# Design review: a helical minibinder against phosphoenolpyruvate-protein phosphotransferase

The target is phosphoenolpyruvate-protein phosphotransferase from Gammaproteobacteria, and the sequence used here may cover just one domain. The site is a largely hydrophobic surface formed by helices, strands and loops. The binder has 64 residues in two helices and initially meets the site mainly through helix 1.

Target sequence: MLSQLRDIVEHVSKVEDVHAALEMLVQQTCAAMNTECCTIYLANKDKQRLELMATQGLTFEGDTIQIGFDEGLVGLVKRTAEPINLAEAAKHPAFKFFPELGEDVYHSFLGTPIIHRKQVLGVLVVQQKHPASLVKWKSLSLSHCLRRSLF

Starting binder: MSELEYLRKIFESNTYGNLLYVLKQELKDPDLTEEEKEEIRKSIPKVREIIREMKKRLEEEDNQ

Backbone model:
């Protein structure tokens, strides 16, 4: 079962379905957490890179955005398997600017690992333009939106 | 369960985990009113139970 999960993520014939499912999740996450930006990266162990699979709030040039496991805040979340919650991402020592991502308008950063059976499969990132408040979330809103996605 | 549905449930389970993380961080915020803190305190056990149920189902699929 664990190997099947990794196979699903890495199988080319299923990429379009994975993208569509993850796009719905980012849209629902943005709505539920009342944030301006949500992005999902999946780990590709063969390439040792995180690949951007879905986003709401980022605009970028090119077809593929990839981040090394040793690069930036996203790479740090992957390596440590622990969340990083920052009011101002650019002040963190691990921050790396990726000009192709269009992230420069976003100040707050909440990166969380996507973990299954003790393996980090990817990273979910939530970002806001306002630097003083990382993620402003009300439990009723998020719970309501997530229940709808499960039905 | 299809492989795509399994992947989606893993991401949904982790999204609830992210919610729990945020709720715990917000509970530490000194600027919250007691009413706001109480709403957070009531939500944490509900989110924990949702996470537990989702992980239990995923573990059952893994063991088949």
């Amino acid at each position: 079962m664990l190997s099947q999960l990794r196979d699903i993520v890495e199988h080319v014939s299923k990429v379009e379905d994975v993208h569509a499912a993850l796009e719905m999740l980012v849209q629902q996450t943005c709505a539920a957490m009342n944030t301006e930006c949500c992005t999902i990266y999946l780990a590709n162990k063969d390439k040792q890179r995180l690949e951007l699979m879905a986003t709401q709030g980022l605009t970028f040039e090119g077809d593929t955005i990839q981040i090394g496991f040793d690069e930036g805040l996203v790479g740090l979340v992957k390596r440590t398997a622990e969340p990083i919650n920052l009011a101002e991402a650019a002040k963190h020592p691990a921050f790396k600017f990726f000009p192709e991502l269009g992230e420069d308008v976003y100040h707050s950063f909440l990166g969380t690992p996507i973990i299954h059976r003790k393996q980090v499969l990817g990273v979910l990132v939530v970002q806001q333009k306002h630097p003083a408040s990382l993620v402003k979330w009300k439990s009723l809103s998020l719970s309501h939106c997530l229940r709808r996605s499960l039905f | 369960m299809s492989e795509l549905e399994y992947l989606r449930k893993i991401f949904e389970s982790n999204t609830y985990g992210n919610l729990l993380y945020v709720l715990k961080q917000e509970l530490k915020d000194p600027d919250l009113t007691e009413e706001e803190k109480e709403e957070i305190r009531k939500s944490i056990p509900k989110v924990r139970e949702i996470i537990r149920e989702m992980k239990k189902r995923l573990e059952e699929e893994d063991n088949q």

All structures and binding effects below are computed predictions, not measurements. Each step applies binder mutations to the current lead, the best design so far, and is judged against it.

## Step 1: E3Y+R8E

Binder E3 rests on target I8 and forms a salt bridge with target K14, while binder R8 only grazes target M24 and S149. One would expect the E3Y+R8E variant to bind more weakly than the starting design, which remains the lead. The model cannot place the variant reliably. Losing the salt bridge may matter, but there are no trustworthy new contacts to check.

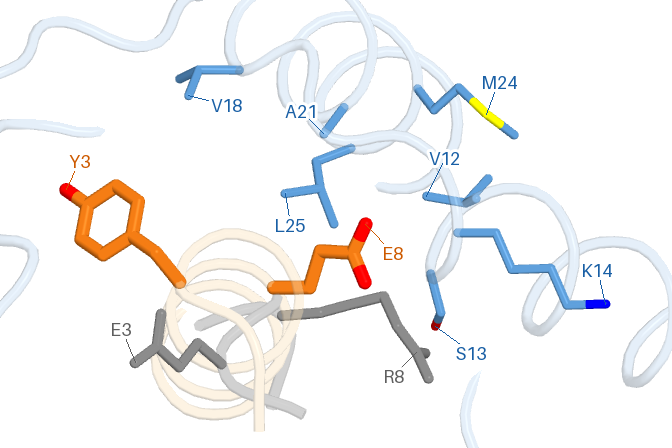
E3Y+R8E near target K14, V18 and M24, with old side chains in gray, new ones in orange and target residues in blue. Throughout, dashed lines are the polar contacts of just the one model drawn; the text counts only contacts that most of the models share.

## Step 2: L19A+I50Y

Binder L19 lies against target W137, and I50, in helix 2, has no consistent partner. Per the model, L19A+I50Y probably lowers affinity, so neither mutation is kept. No dependable binding pose emerges. Alanine offers the tryptophan less surface and tyrosine adds bulk to helix 2, but their effects cannot be separated.

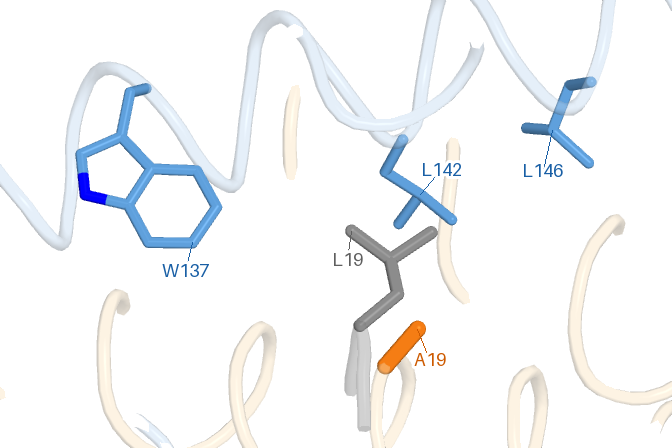
L19A near target W137, L142 and L146.

## Step 3: E12I+Y21R

Binder E12 skims target L25, S149 and L150, and binder Y21 sits on target P83 and L110. Adding E12I+Y21R should make binding weaker, and the pair is dropped. The pose is again uncertain. Arginine may be a poor substitute for an aromatic ring on proline and leucine, though E12I could also contribute.

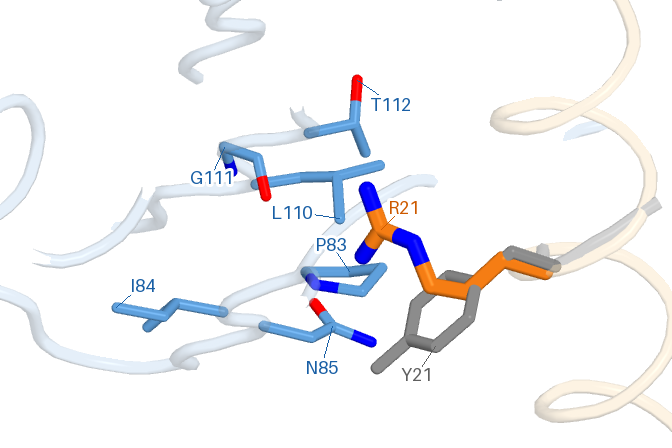
Y21R near target P83, N85 and L110, with the variant laid onto the earlier design's pose.

## Step 4: Y6K+L19S

Binder Y6 touches target M1 and L5 and hydrogen-bonds to H116. Binder L19 contacts target W137. The call for Y6K+L19S is that predicted binding is down, leaving the lead unchanged. The model settles on no convincing arrangement. Both mutations remove nonpolar surface from the binding face, a plausible but unconfirmed cause.

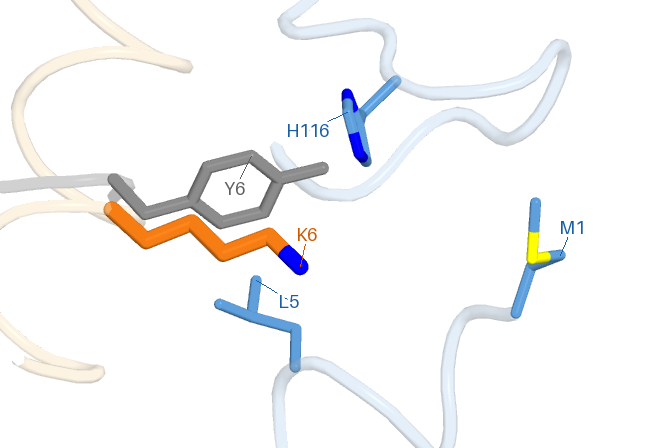
Y6K near target M1, L5 and H116.

## Step 5: Y16D+M54F

Binder Y16 covers target L146 and L150, while M54 in helix 2 just reaches target L150. One would expect the Y16D+M54F variant to bind less tightly than the current lead, and it is set aside. Its placement is too uncertain to yield contacts. A carboxylate beside leucines could be costly, but M54F may share the blame.

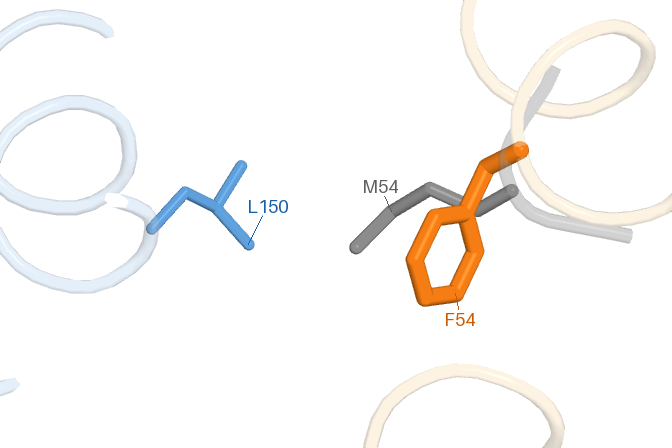
M54F near target L150, with the variant laid onto the earlier design's pose.

## Step 6: L7S+F11Y

Binder L7 contacts target L5 and V18. Binder F11 occupies a pocket lined by target L22, L25, I40, L42 and I114. Per the model, L7S+F11Y probably reduces affinity, so the lead stands. With no reliable pose, the reason is conjecture: the tyrosine hydroxyl may find no partner in such a nonpolar pocket.

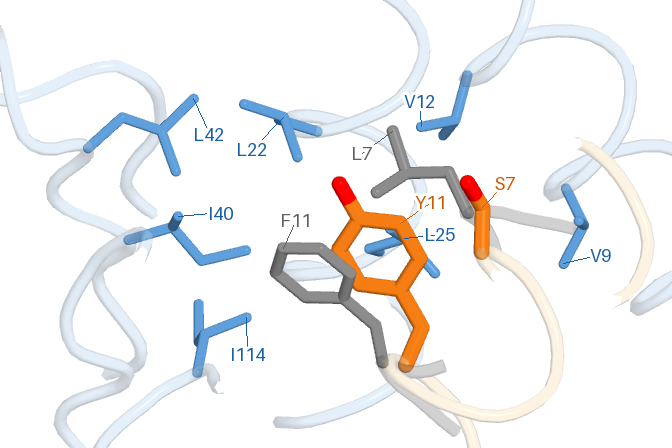
L7S+F11Y near target V9, V12, L22, L25, I40 and I114.

## Step 7: I10V+V22L

Binder I10 leans on target L5 and H116, and binder V22 on target M33 and L110. Adding I10V+V22L should make little difference to binding, and the pair is not adopted.

The shorter V10 keeps H116 but loses L5, while the binder's new leucine keeps the valine's partners. Elsewhere, binder L19 gains target C145, while binder Y6 and Y16 lose target M1 and L146, respectively. These positions seem to tolerate modest changes in aliphatic size.

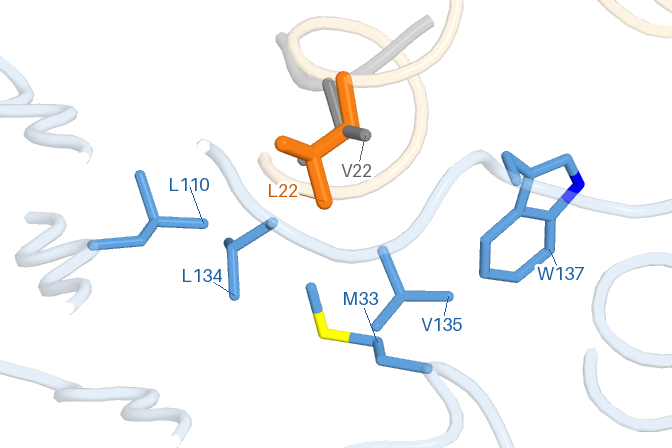
V22L near target M33, L110 and V135.

## Step 8: N18M+E36D+M54K

Binder N18 touches and hydrogen-bonds to target T112. In helix 2, E36 has no regular partner and M54 brushes target L150. The call here is that predicted binding is sharply up, and N18M+E36D+M54K becomes the current lead.

The pose shifts. M18 gives up the hydrogen bond but spreads across target M33, L110, T112, L124 and V126, a mostly nonpolar patch that likely suits a flexible methionine. D36 lies against target W137 and forms a salt bridge with K138, while K54 hydrogen-bonds to the backbone of target R148. Helix 2 thus gains polar anchors as helix 1 gains hydrophobic packing, so no single mutation can take the credit.

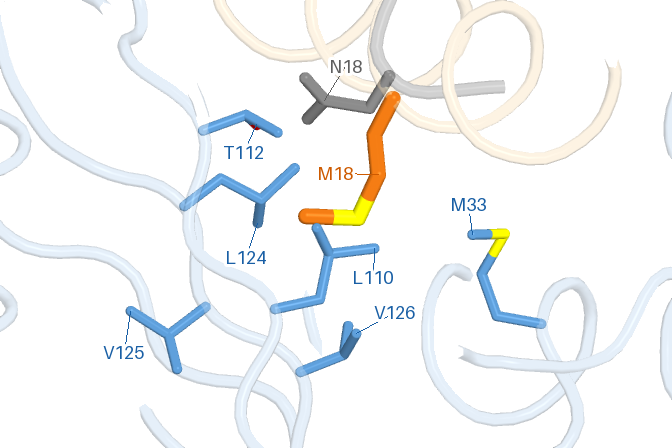
N18M among target M33, L110, T112, L124 and V126.

## Step 9: L19R+E49Y

In the current lead, binder L19 contacts target M33, L140 and C145, and binder E49 grazes target R148. One would expect the L19R+E49Y variant to bind about as tightly as the lead, which is retained.

The pose moves, R19 keeps only M33, and Y49 finds no lasting partner. Binder T15 trades target T29 for L124, and binder M18 adds target V125. Arginine's long aliphatic stem may partly stand in for leucine, as the earlier alanine and serine could not, although those were tried in a different lead.

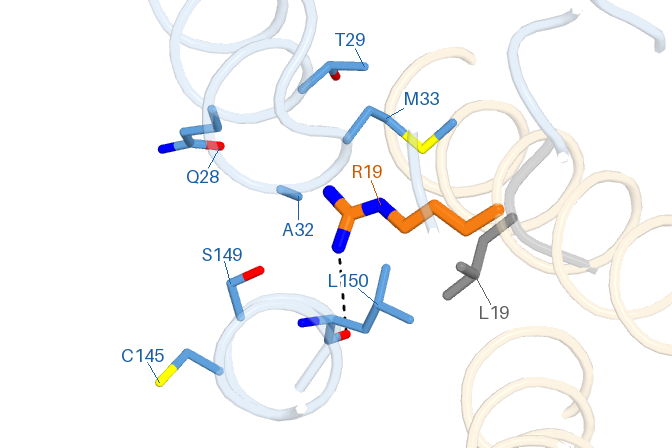
L19R near target T29, M33 and C145.

## Step 10: K9L+F11L

Binder K9 makes no persistent target contact, and binder F11 sits among target L22, L25, I40, L42 and I114. Per the model, K9L+F11L probably boosts affinity, and this variant takes over as the current lead.

L9 still has no steady partner, and L11 touches only target L25 and I114. Binder R8 gains target F151 and T15 gains target L124, while binder E3 loses target H11. Contacts at the mutated positions do not explain the gain. The smaller L11 may let the helix seat better, or L9 may stabilize it.

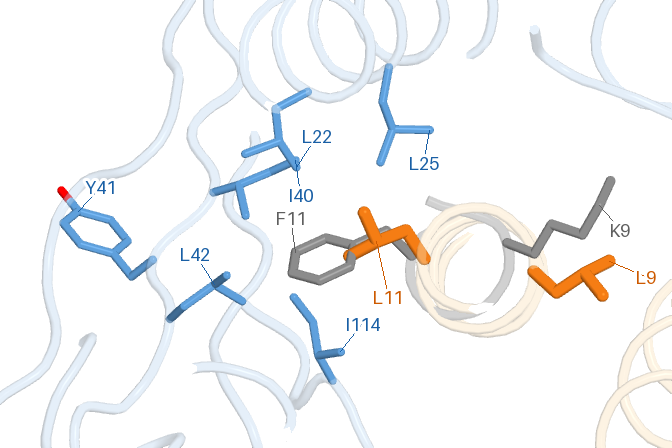
K9L+F11L near target L22, L25, I40, L42 and I114.

## Step 11: L4V+E12M+Y21G

Binder L4 rests on target D17 and V18. Binder E12 now hydrogen-bonds to target S149 and the backbone of L150 and F151, and also packs against F151. Binder Y21 covers target P83, N85 and L110. Adding L4V+E12M+Y21G should make binding much weaker, and all three are discarded.

V4 hardly reaches the target, M12 touches L150 and F151 without the hydrogen bonds, and G21 loses its contacts altogether. The D36 salt bridge to target K138 also disappears. Losses along the length of helix 1 probably add up, and glycine may also destabilize it.

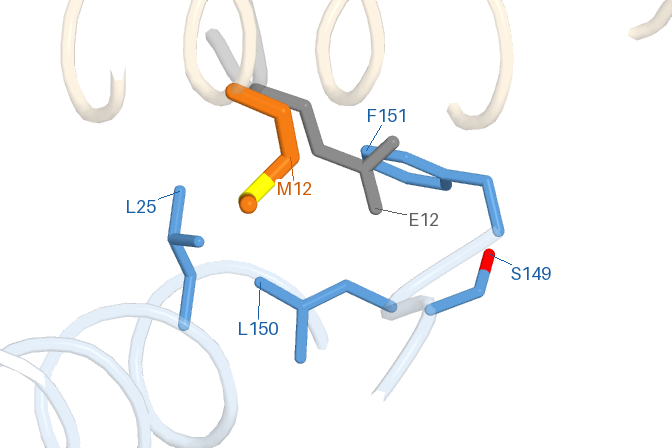
E12M near target L25, S149, L150 and F151.

## Step 12: N14G+V47T+K54W

Binder N14 lies on target I114 and I115 and hydrogen-bonds to the I115 backbone. Binder V47 skims target L146, and K54 bonds to the backbone of target R148. The call for N14G+V47T+K54W is that predicted binding is down, so the lead holds.

G14 and W54 make only glancing contact, and T47 stays as peripheral as the valine. Both backbone hydrogen bonds vanish, as does the bond from binder E12 to target S149, which likely accounts for the decline.

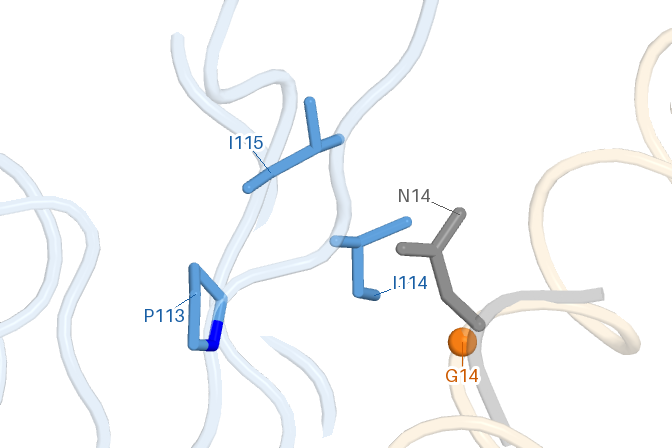
N14G near target P113, I114 and I115.

## Step 13: L7Y+E26N+D62E

Binder L7 touches target V9. Binder E26 lies against target K136 and W137 and bonds to the W137 backbone, while D62 forms a salt bridge with target R117. One would expect the L7Y+E26N+D62E variant to bind about as well as the current lead, and it is not carried forward.

Y7 has no stable contact. N26 keeps the glutamate's partners and adds a hydrogen bond to the backbone of target V135, and E62 swaps the salt bridge for a hydrogen bond to target H116. Gains and losses may roughly cancel.

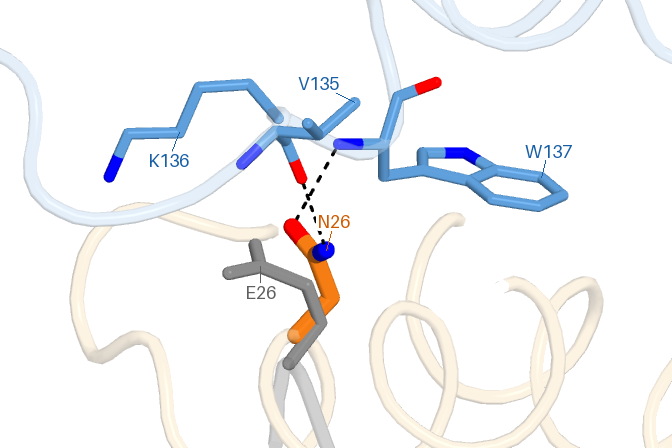
E26N near target V135, K136 and W137.

## Step 14: E12A+N14D+L58E

Binder E12 hydrogen-bonds to the target's S149–F151 tail, N14 bonds to the backbone of target I115, and L58 rests on target H116. Per the model, E12A+N14D+L58E probably lowers affinity substantially, and the set is dropped.

A12 loses the tail and only brushes target L25. D14 still touches I114 but loses the I115 bond, perhaps because aspartate lacks asparagine's hydrogen-bond donor. E58 gains a hydrogen bond to H116, while binder K54 loses its bond to target R148. As in step 12, the missing backbone bonds are the likely cost.

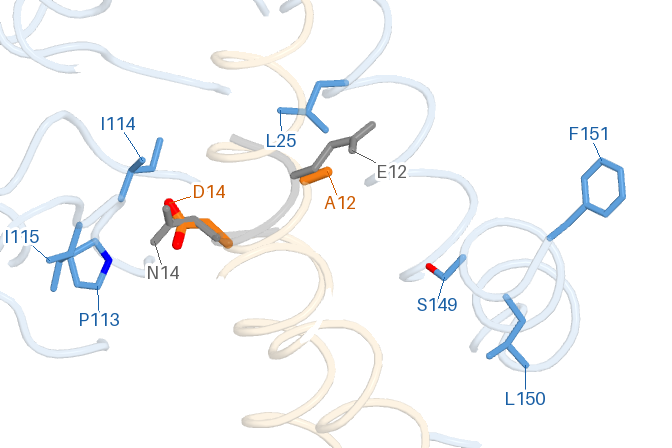
E12A+N14D near target I114, I115, S149, L150 and F151.

## Step 15: E3K+M18Y

Binder E3 touches target I8, and binder M18 fills the patch of target M33, L110, T112, L124 and V126. Adding E3K+M18Y should make binding far weaker, so the lead is unchanged.

Both new residues keep the same partners, but the pose shifts. Binder T15 loses target T29 and L124, and binder I50 loses target L146. The rigid tyrosine ring may push the binder out of place, although the charge reversal at position 3 could also matter.

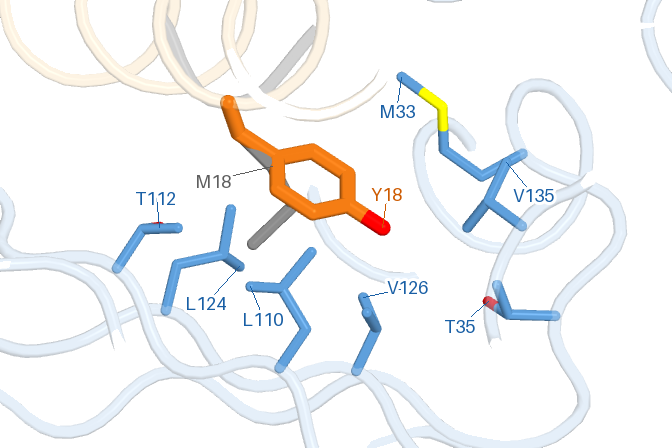
M18Y among target M33, L110, T112, L124 and V126.

## Step 16: L4F+M18A+Y21W

Binder L4 contacts target D17 and V18, M18 occupies the patch around target L124, and Y21 covers target P83, N85 and L110. The call for L4F+M18A+Y21W is that predicted binding is steeply down, and the variant is not kept.

F4 touches target V18 and A21, and W21 keeps the tyrosine's partners, but A18 reaches only target T112. Binder E12 and Y16 lose hydrogen bonds to target S149 and the C145 backbone, respectively. The emptied patch is the most evident suspect, though the larger rings may contribute.

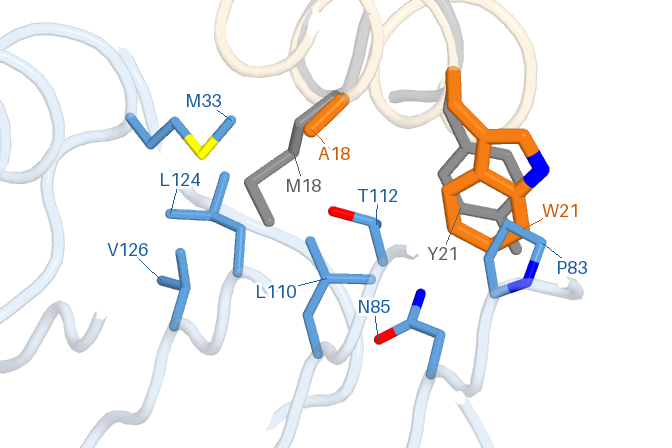
M18A+Y21W near target M33, P83, N85, L110, T112 and L124.

## The resulting design

The best design comes from step 10 and carries K9L+F11L+N18M+E36D+M54K. It is predicted to bind far better than the starting design, with a confidently modelled interface.

Final binder: MSELEYLRLILESNTYGMLLYVLKQELKDPDLTEEDKEEIRKSIPKVREIIREKKKRLEEEDNQ

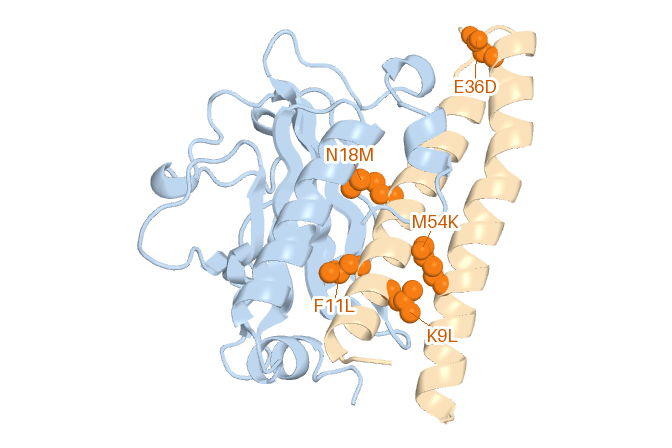
The whole final complex, with the target in pale blue, the binder in pale orange and side chains that differ from the start as orange spheres.

## What this target wants

Every step combines mutations, so preferences at single positions are inferences. The predictions favor a hydrophobic center on binder helix 1: flexible methionine at 18 over target M33, L110, L124 and V126, leucine at 11 against target L25 and I114, and tyrosines at 16 and 21 on target L150 and P83, respectively.

Around that center, they favor polar side chains that meet the target's backbone: binder E12 to L150 and F151, N14 to I115, glutamate or asparagine at 26 to W137, and K54 to R148. On helix 2, binder D36 complements target K138, and D62 pairs with target R117, though that bridge appears replaceable. Binder positions 7, 10, 19 and 22 show some latitude.

The predictions argue against alanine or tyrosine at binder position 18, tyrosine at 11, very small residues at 19, replacing Y21, and any substitution at 12, 14 or 54 that gives up a backbone hydrogen bond.